Scientist: How does a nanobody cover exposed aromatic side chains while also satisfying the acidic and basic residues around them? That is the problem at this site on 7,8-dihydroneopterin aldolase from a Vulcanimicrobiota bacterium.

The target is: MDRITLRGVRAYGRHGYAAAERERRQVFAIDLSAEIDLRGAASSDDLSQTMDYASLHARLVHVVASTSYALLERLAADLLDAVFDDRRVVSAELTLSKPGILDGATPSVTLERFNPRYEAP

The starting nanobody is: QVQLQESGGGLVQAGGSLRLSCAASGQYVRDYSMGWFRQAPGKEREFVALIRPGGSKIYYADSVQGRFTISRDNAETTVYLQMNSLKPEDTAVYYCAALLLRRDSPEPPRWYWGQGTQVTVSS

The predicted pose of the binder on its target:
């Protein structure tokens, strides 16, 4: 199946298990790979036949900026829900990280989900 | 084209278990991803679980993760849903569903549906 990938998205938000972490903005990194049939876009050169990755990027950044959660898993689930607003997406894999926050180490979570809103064209 | 027949629904007490089956027939059955959706009265149809050909990927809705297990027989013509630790909110009509996602297929992807089987979980 064809895929669209958006890697290295940097987004800023207030997330973390400790209350102090939620009082300041932190950087988060997002990698996304989404399964979607691209045959129409490949043949037509029509943006309407594919995901607009500028809009997708903006939506992901907005979710991070507009929410505040204790767990990376919870934020990642919201990020995937935003991806799944596009009913053409079949499934997606999303990795959410806090770069370098553990003395140079990067904790991350990866969620892979079927799009429950998937509709065939 | 694929045709789907569900079985195994019924009435069960909360905390109990049921096993649903779905027999698939038609061309290219083994190439279909197969799974389950459910619909409670007055609610929208909800994804439950999906298994890809050869068991390569399995997906669950968050609401059933850890309680339900989807599997497929060796011939890949029957899919099962083992439902454990059932709750009253699991009450719904459960529909078997099939989807062909192969890129080399001439058909556009579309869902095929069974007739549904009722699951009722009493408190």
């Amino acid at each position: 199946m064809d895929r669209i990938t958006l890697r290295g998205v940097r987004a800023y938000g207030r997330h973390g298990y400790a209350a102090a972490e939620r009082e300041r903005r932190q950087v988060f990194a997002i990698d996304l790979s989404a399964e979607i049939d691209l045959r129409g876009a490949a043949s037509s050169d029509d943006l309407s036949q594919t995901m607009d990755y500028a809009s997708l990027h903006a939506r992901l950044v907005h979710v991070v900026a507009s929410t505040s959660y204790a767990l990376l898993e919870r934020l990642a689930a919201d990020l995937l829900d935003a991806v799944f607003d596009d009913r053409r997406v079949v499934s997606a894999e999303l990795t959410l990280s806090k770069p370098g926050i553990l003395d140079g180490a990067t904790p991350s979570v990866t969620l892979e989900r079927f799009n429950p809103r998937y509709e065939a064209p | 084209q694929v045709q789907l027949q569900e079985s195994g629904g019924g009435l069960v007490q909360a905390g109990g278990s049921l096993r649903l089956s779905c027999a698939a027939s038609g061309q290219y059955v083994r190439d279909y991803s197969m799974g389950w959706f459910r619909q409670a009265p007055g609610k929208e149809r909800e994804f439950v679980a999906l298994i890809r050909p050869g068991g390569s990927k399995i997906y669950y809705a968050d609401s059933v993760q850890g309680r339900f297990t989807i599997s497929r027989d060796n011939a890949e013509t029957t899919v099962y849903l083992q439902m454990n630790s059932l709750k009253p909110e699991d009450t719904a009509v459960y529909y078997c569903a099939a989807l062909l996602l192969r890129r080399d297929s001439p058909e556009p992807p579309r869902w095929y549906w069974g007739q549904g089987t009722q699951v009722t979980v009493s408190s």

Colleague: All structures and binding effects here are predicted by computation, not measured in a laboratory. Numbering runs sequentially along each chain, without an antibody scheme. Each candidate is built on the template, the best design so far.

Scientist: Take Y59E/L101F/E107D. The binder's Y59, in CDR2, lies against target S91, E112, R113 and F114. In CDR3, L101 meets target M1 and V90, and E107 grazes target R39.

Colleague: This is predicted to destabilize the complex greatly, so the template stays. No reliable pose emerges. Replacing an aromatic ring with an acid beside target E112 may hurt, but no substitution is isolated.

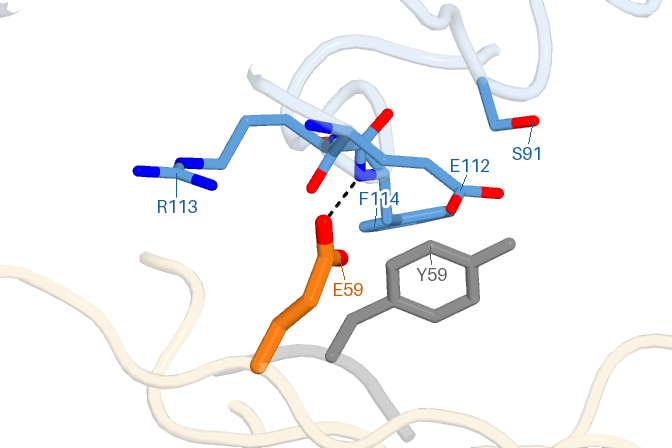
Y59E beside target S91, E112, R113 and F114, with the old side chain gray, the new one orange and target residues blue. Throughout, dashed lines are the polar contacts of just the one model drawn; the text counts only contacts that most of the models share.

Scientist: What about K57R/R110I? K57 in CDR2 forms a salt bridge with target E112, and R110 in CDR3 brushes target A120.

Colleague: The pair is predicted to destabilize the complex and is dropped. Its placement is too uncertain to show why.

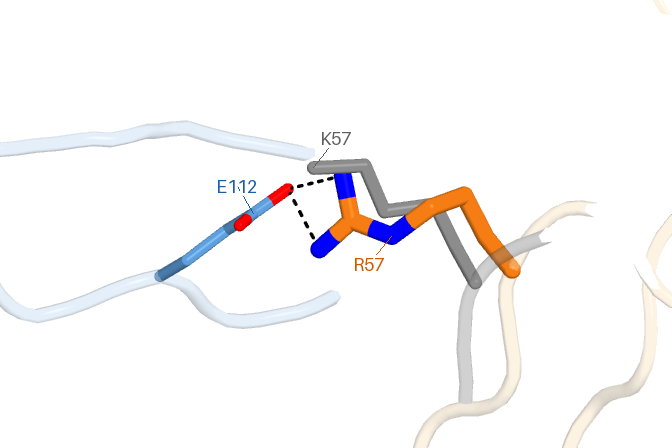
K57R beside target E112.

Scientist: And S105N, in CDR3? The serine has a backbone hydrogen bond with target R39.

Colleague: It is predicted to stabilize the complex and becomes the template. Asparagine keeps that bond, and binder P109 gains a backbone hydrogen bond with target Y118, although binder Y59 and R103 lose target S91 and D2, respectively. Perhaps the loop settles into a more favorable shape.

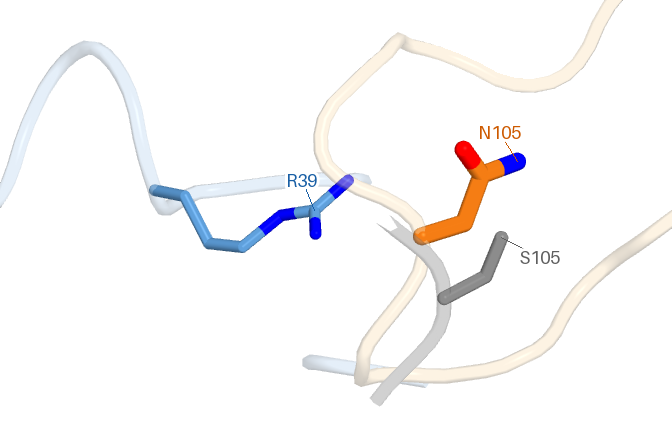
S105N beside target R39.

Scientist: Consider L50Y/P109F. L50 in CDR2 rests on target F114, while P109 in CDR3 touches target M1 and bonds to Y118.

Colleague: Strong destabilization is predicted, and neither is kept. There is no dependable pose, though the larger rings might crowd the interface.

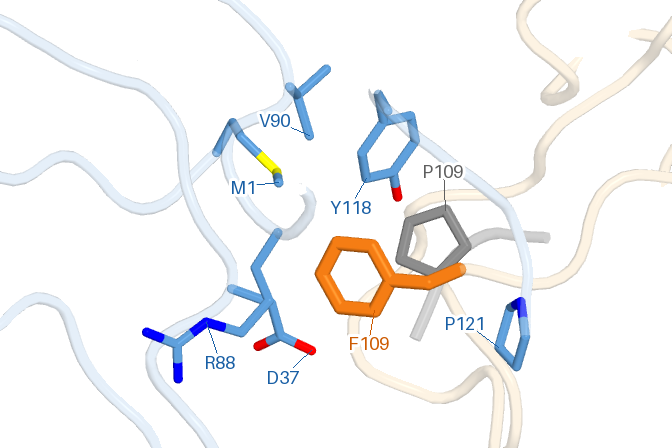
P109F among target M1, D37, R88, V90, Y118 and P121.

Scientist: What does L50F do, at that leucine against target F114?

Colleague: It is predicted to destabilize the complex, so leucine stays. Phenylalanine still meets F114, and binder R52 gains a hydrogen bond to target S91, so the contacts don't explain the loss.

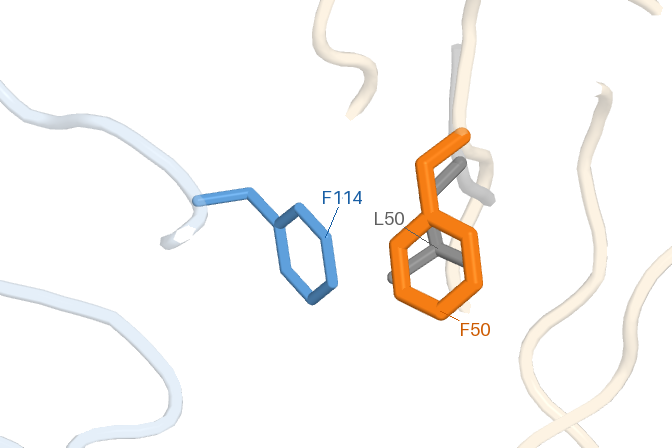
L50F beside target F114.

Scientist: And P109L, replacing the proline that contacts target M1 and Y118?

Colleague: The prediction is a far less stable complex, so proline remains. Leucine only skims target Y118, A120 and P121. Binder P108 also loses target P121, and binder W111 loses its hydrogen bond to the Y118 backbone. Proline's rigid ring probably holds this stretch in position.

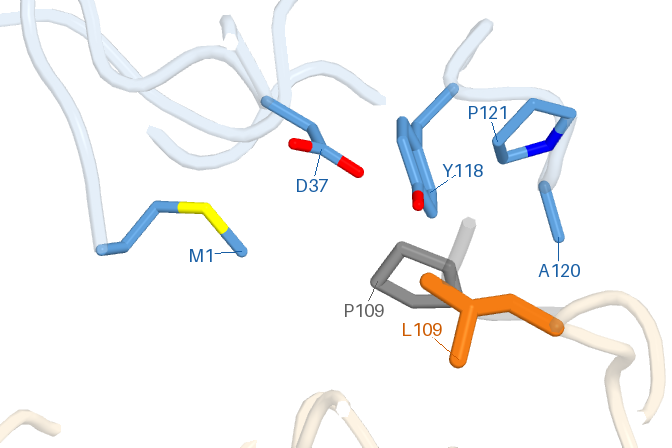
P109L among target M1, D37, Y118, A120 and P121.

Scientist: How about L101M, where leucine sits against target M1 and V90?

Colleague: Predicted stability hardly changes, and the template stands. Methionine lightly touches target M1, E35 and V90, while binder W111 stops packing against target Y118. A flexible hydrophobic chain seems tolerable here.

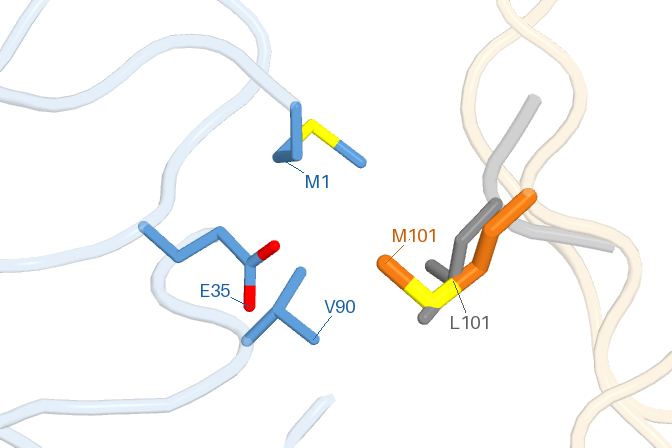
L101M near target M1, E35 and V90.

Scientist: What of N105D, at the backbone hydrogen bond with target R39?

Colleague: It is predicted to leave stability about the same, so asparagine stays. The bond persists, and binder R103 gains contact with target M1 and a salt bridge to D2. The two side chains have similar shapes, which may matter more than charge.

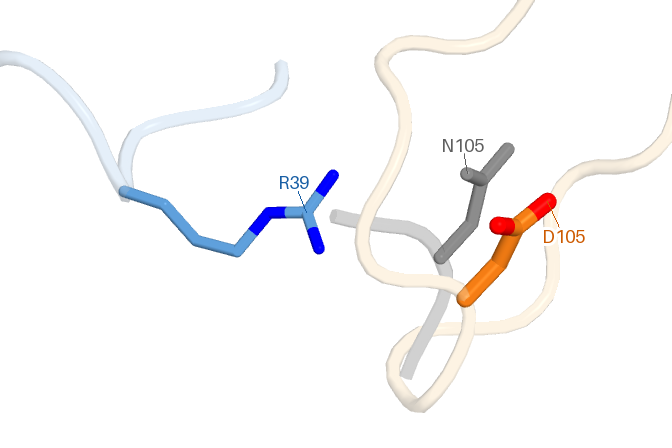
N105D beside target R39.

Scientist: Take R30E/L100N/R110K. R30 in CDR1 and L100 in CDR3 have no lasting target contact, and R110 grazes target A120.

Colleague: Together they are predicted to stabilize the complex, and all enter the template. Contacts are essentially unchanged and offer no explanation. Overall charge or loop preferences could contribute, but no single substitution earns the credit.

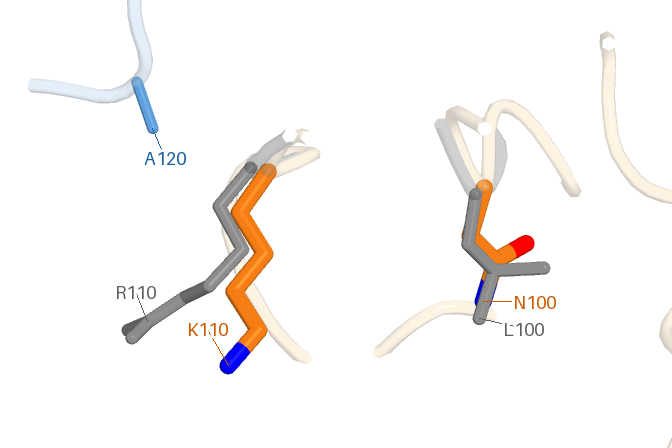
R110K and L100N, with target A120.

Scientist: And N105S/P108V? N105 has its backbone bond with target R39, and P108 in CDR3 leans on target P121.

Colleague: This candidate is predicted to destabilize the complex and is set aside. Both contacts survive, so the cost may lie in loop conformation, from either substitution.

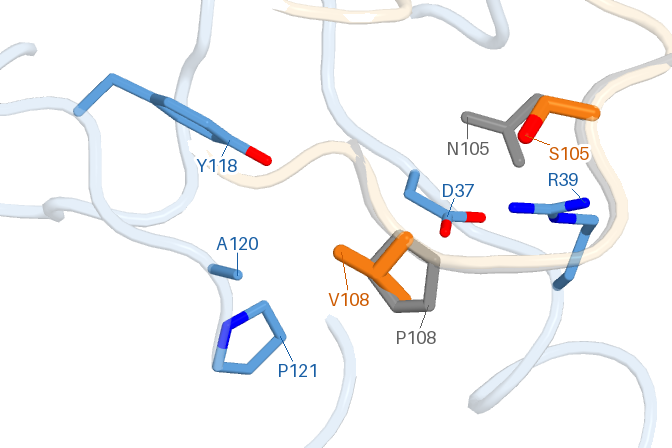
P108V and N105S, with target D37, R39, Y118, A120 and P121.

Scientist: What happens with L99Y? This CDR3 leucine nestles against target F114 and Y118.

Colleague: A large destabilization is predicted, so leucine is retained. No trustworthy pose results. Tyrosine may be too bulky or polar to fit beside those rings.

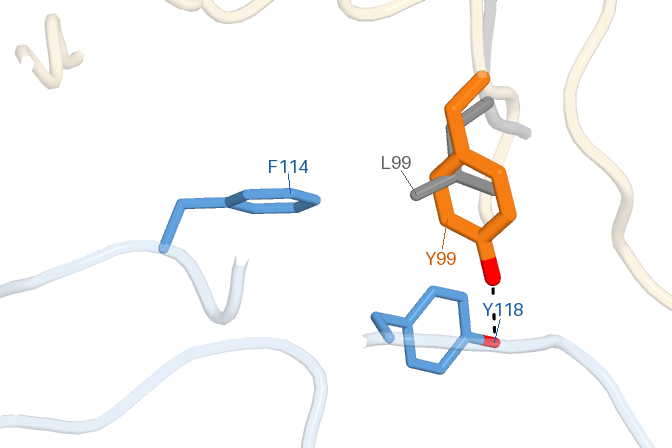
L99Y beside target F114 and Y118.

Scientist: And W111S, also in CDR3? Tryptophan contacts the same target residues and hydrogen-bonds to the Y118 backbone.

Colleague: It is predicted to destabilize the complex severely and is discarded. Serine merely brushes target A120 and P121, and binder P109 loses target M1 and Y118. Binder F37 and R103 reach target F114 and M1, respectively, but apparently cannot replace the broad indole surface.

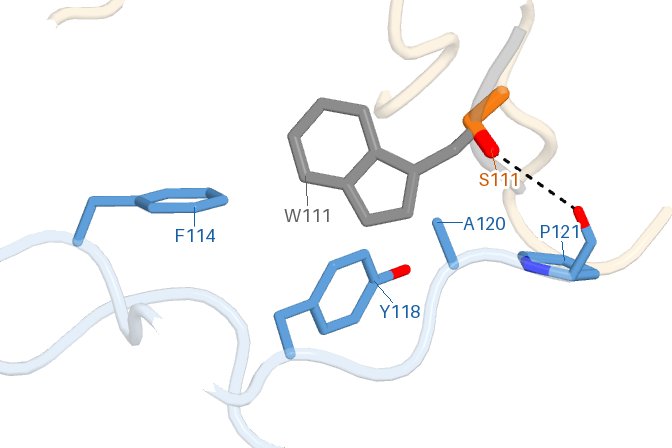
W111S among target F114, Y118, A120 and P121.

Scientist: Consider R52P/L101I/P109G. R52 in CDR2 forms a salt bridge with target E35, L101 touches target V90, and P109 meets target M1 and Y118.

Colleague: The complex is predicted to be much less stable, so the template holds. Without a credible pose, I can only suspect the lost charge and the altered backbone freedom in both loops.

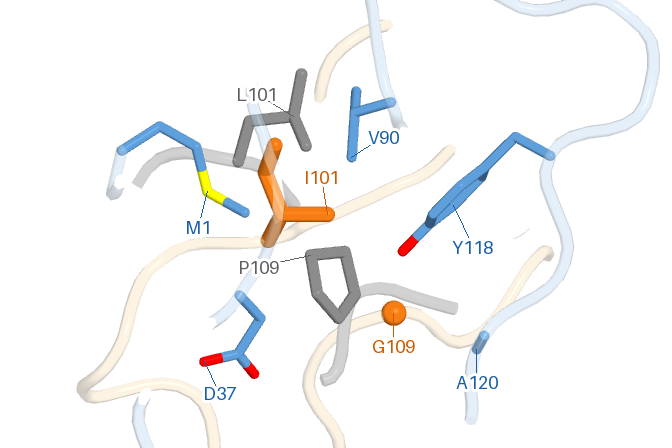
P109G and L101I, with target M1, D37, V90, Y118 and A120.

Scientist: What about E107R? The glutamate now has a backbone hydrogen bond with target R39.

Colleague: The predicted effect is neutral, and glutamate stays. Arginine keeps the bond, suggesting that side-chain charge matters little here.

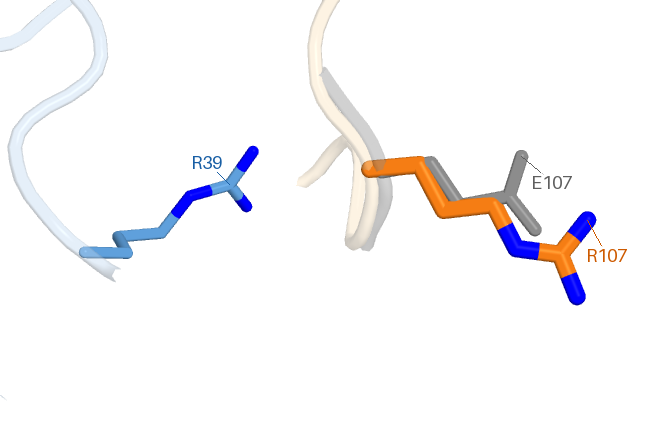
E107R beside target R39.

Scientist: And N105S alone, again at a backbone bond with target R39?

Colleague: Restoring serine is predicted to destabilize the complex, so asparagine remains. The bond persists, binder L101 and R103 gain target M1, and R103 pairs with target D2. Those gains don't explain the result, which may reflect asparagine's backbone preferences.

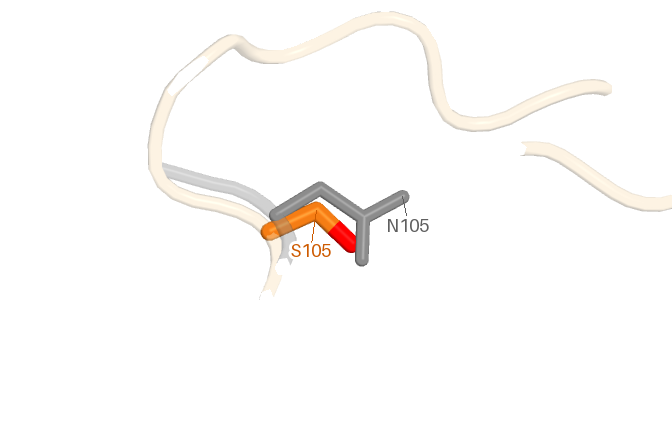
N105S, with no target residue close enough to draw.

Scientist: How does L101I fare alone, where leucine touches target V90?

Colleague: Destabilization is predicted, and leucine stays. Isoleucine contacts target M1 instead of V90. Since methionine is tolerated, branching next to the backbone may be the difficulty.

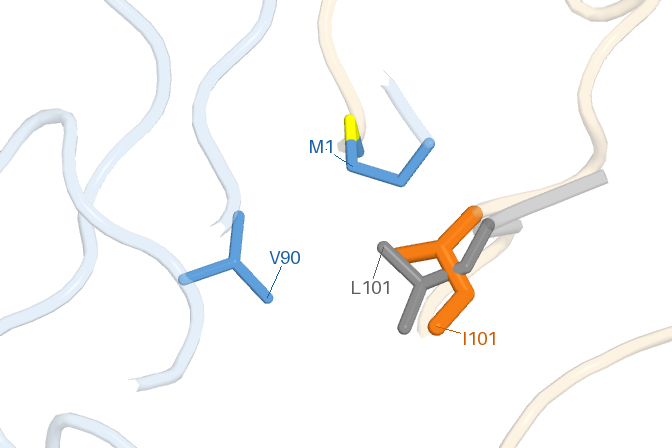
L101I near target M1 and V90.

Scientist: Take Y28G/R103S. Y28 in CDR1 has no steady partner on the target, and R103 in CDR3 skims target M1 and R39.

Colleague: Stability is predicted to stay roughly level, so neither is adopted. Glycine makes no lasting contact and serine grazes target M1. Both positions seem to contribute little in this template.

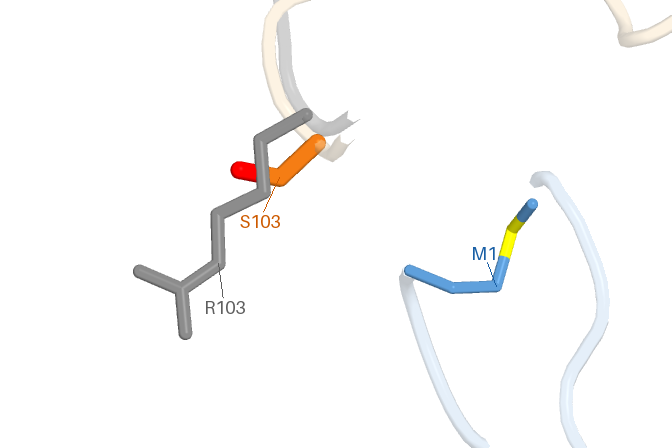
R103S near target M1.

Scientist: And S56G/R102S, in CDR2 and CDR3? Neither original residue consistently touches the target.

Colleague: The pair is predicted to stabilize the complex and is kept. Neither new residue makes steady contact, but binder L101 gains target Y118, and binder R103 forms salt bridges with target D2 and D37. Binder L99 loses target F114, and N105 and E107 lose their backbone bonds with target R39. The benefit probably comes indirectly, through loop rearrangement, and cannot be assigned to either substitution.

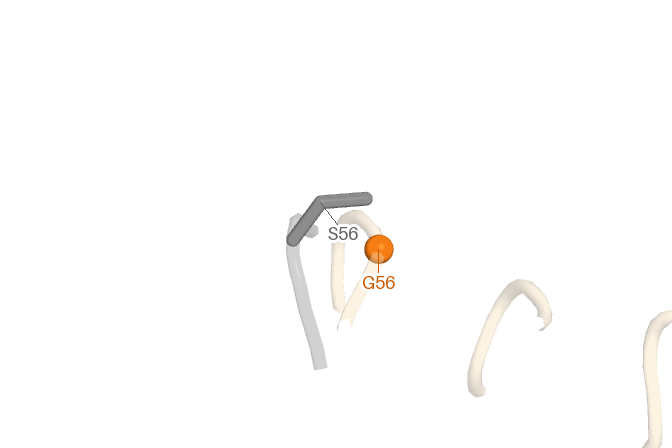
S56G, with no target residue close enough to draw.

Scientist: Which design comes out best overall?

Colleague: The one carrying R30E/S56G/L100N/R102S/S105N/R110K. It is predicted to form a far more stable complex than the starting nanobody, with moderate confidence in the interface.

Its sequence is: QVQLQESGGGLVQAGGSLRLSCAASGQYVEDYSMGWFRQAPGKEREFVALIRPGGGKIYYADSVQGRFTISRDNAETTVYLQMNSLKPEDTAVYYCAALNLSRDNPEPPKWYWGQGTQVTVSS

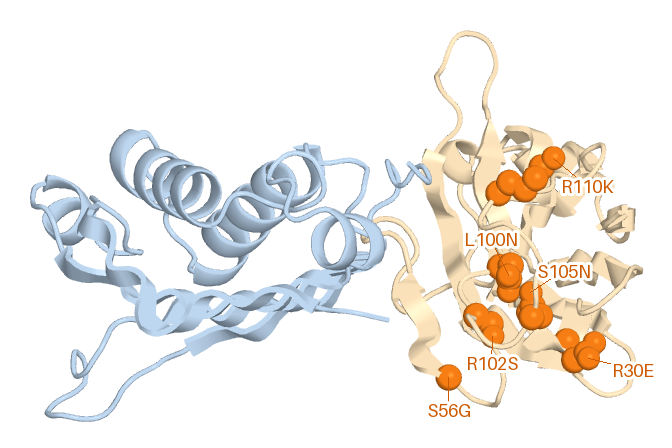
The final complex, with the target pale blue, the binder pale orange and side chains that differ from the start as orange spheres.

Scientist: So what does this target want from a binder?

Colleague: The predictions favor hydrophobic cover for target F114 and Y118. Binder F47, L50, Y59 and W111 surround F114, leucines 99 and 101 meet Y118, and W111 hydrogen-bonds to its backbone. Around this patch, binder R52, K57 and D62 pair with target E35, E112 and R113, respectively, and binder R103 pairs with D2 and D37, though no salt bridge has its value isolated.

In CDR3, the predictions favor proline at 109 and asparagine or aspartate over serine at 105. They disfavor aromatic replacements at 50 and 99, isoleucine at 101, and shrinking W111 to serine. The predicted gains come from keeping the hydrophobic contact residues and varying loop positions whose side chains make little contact with the target.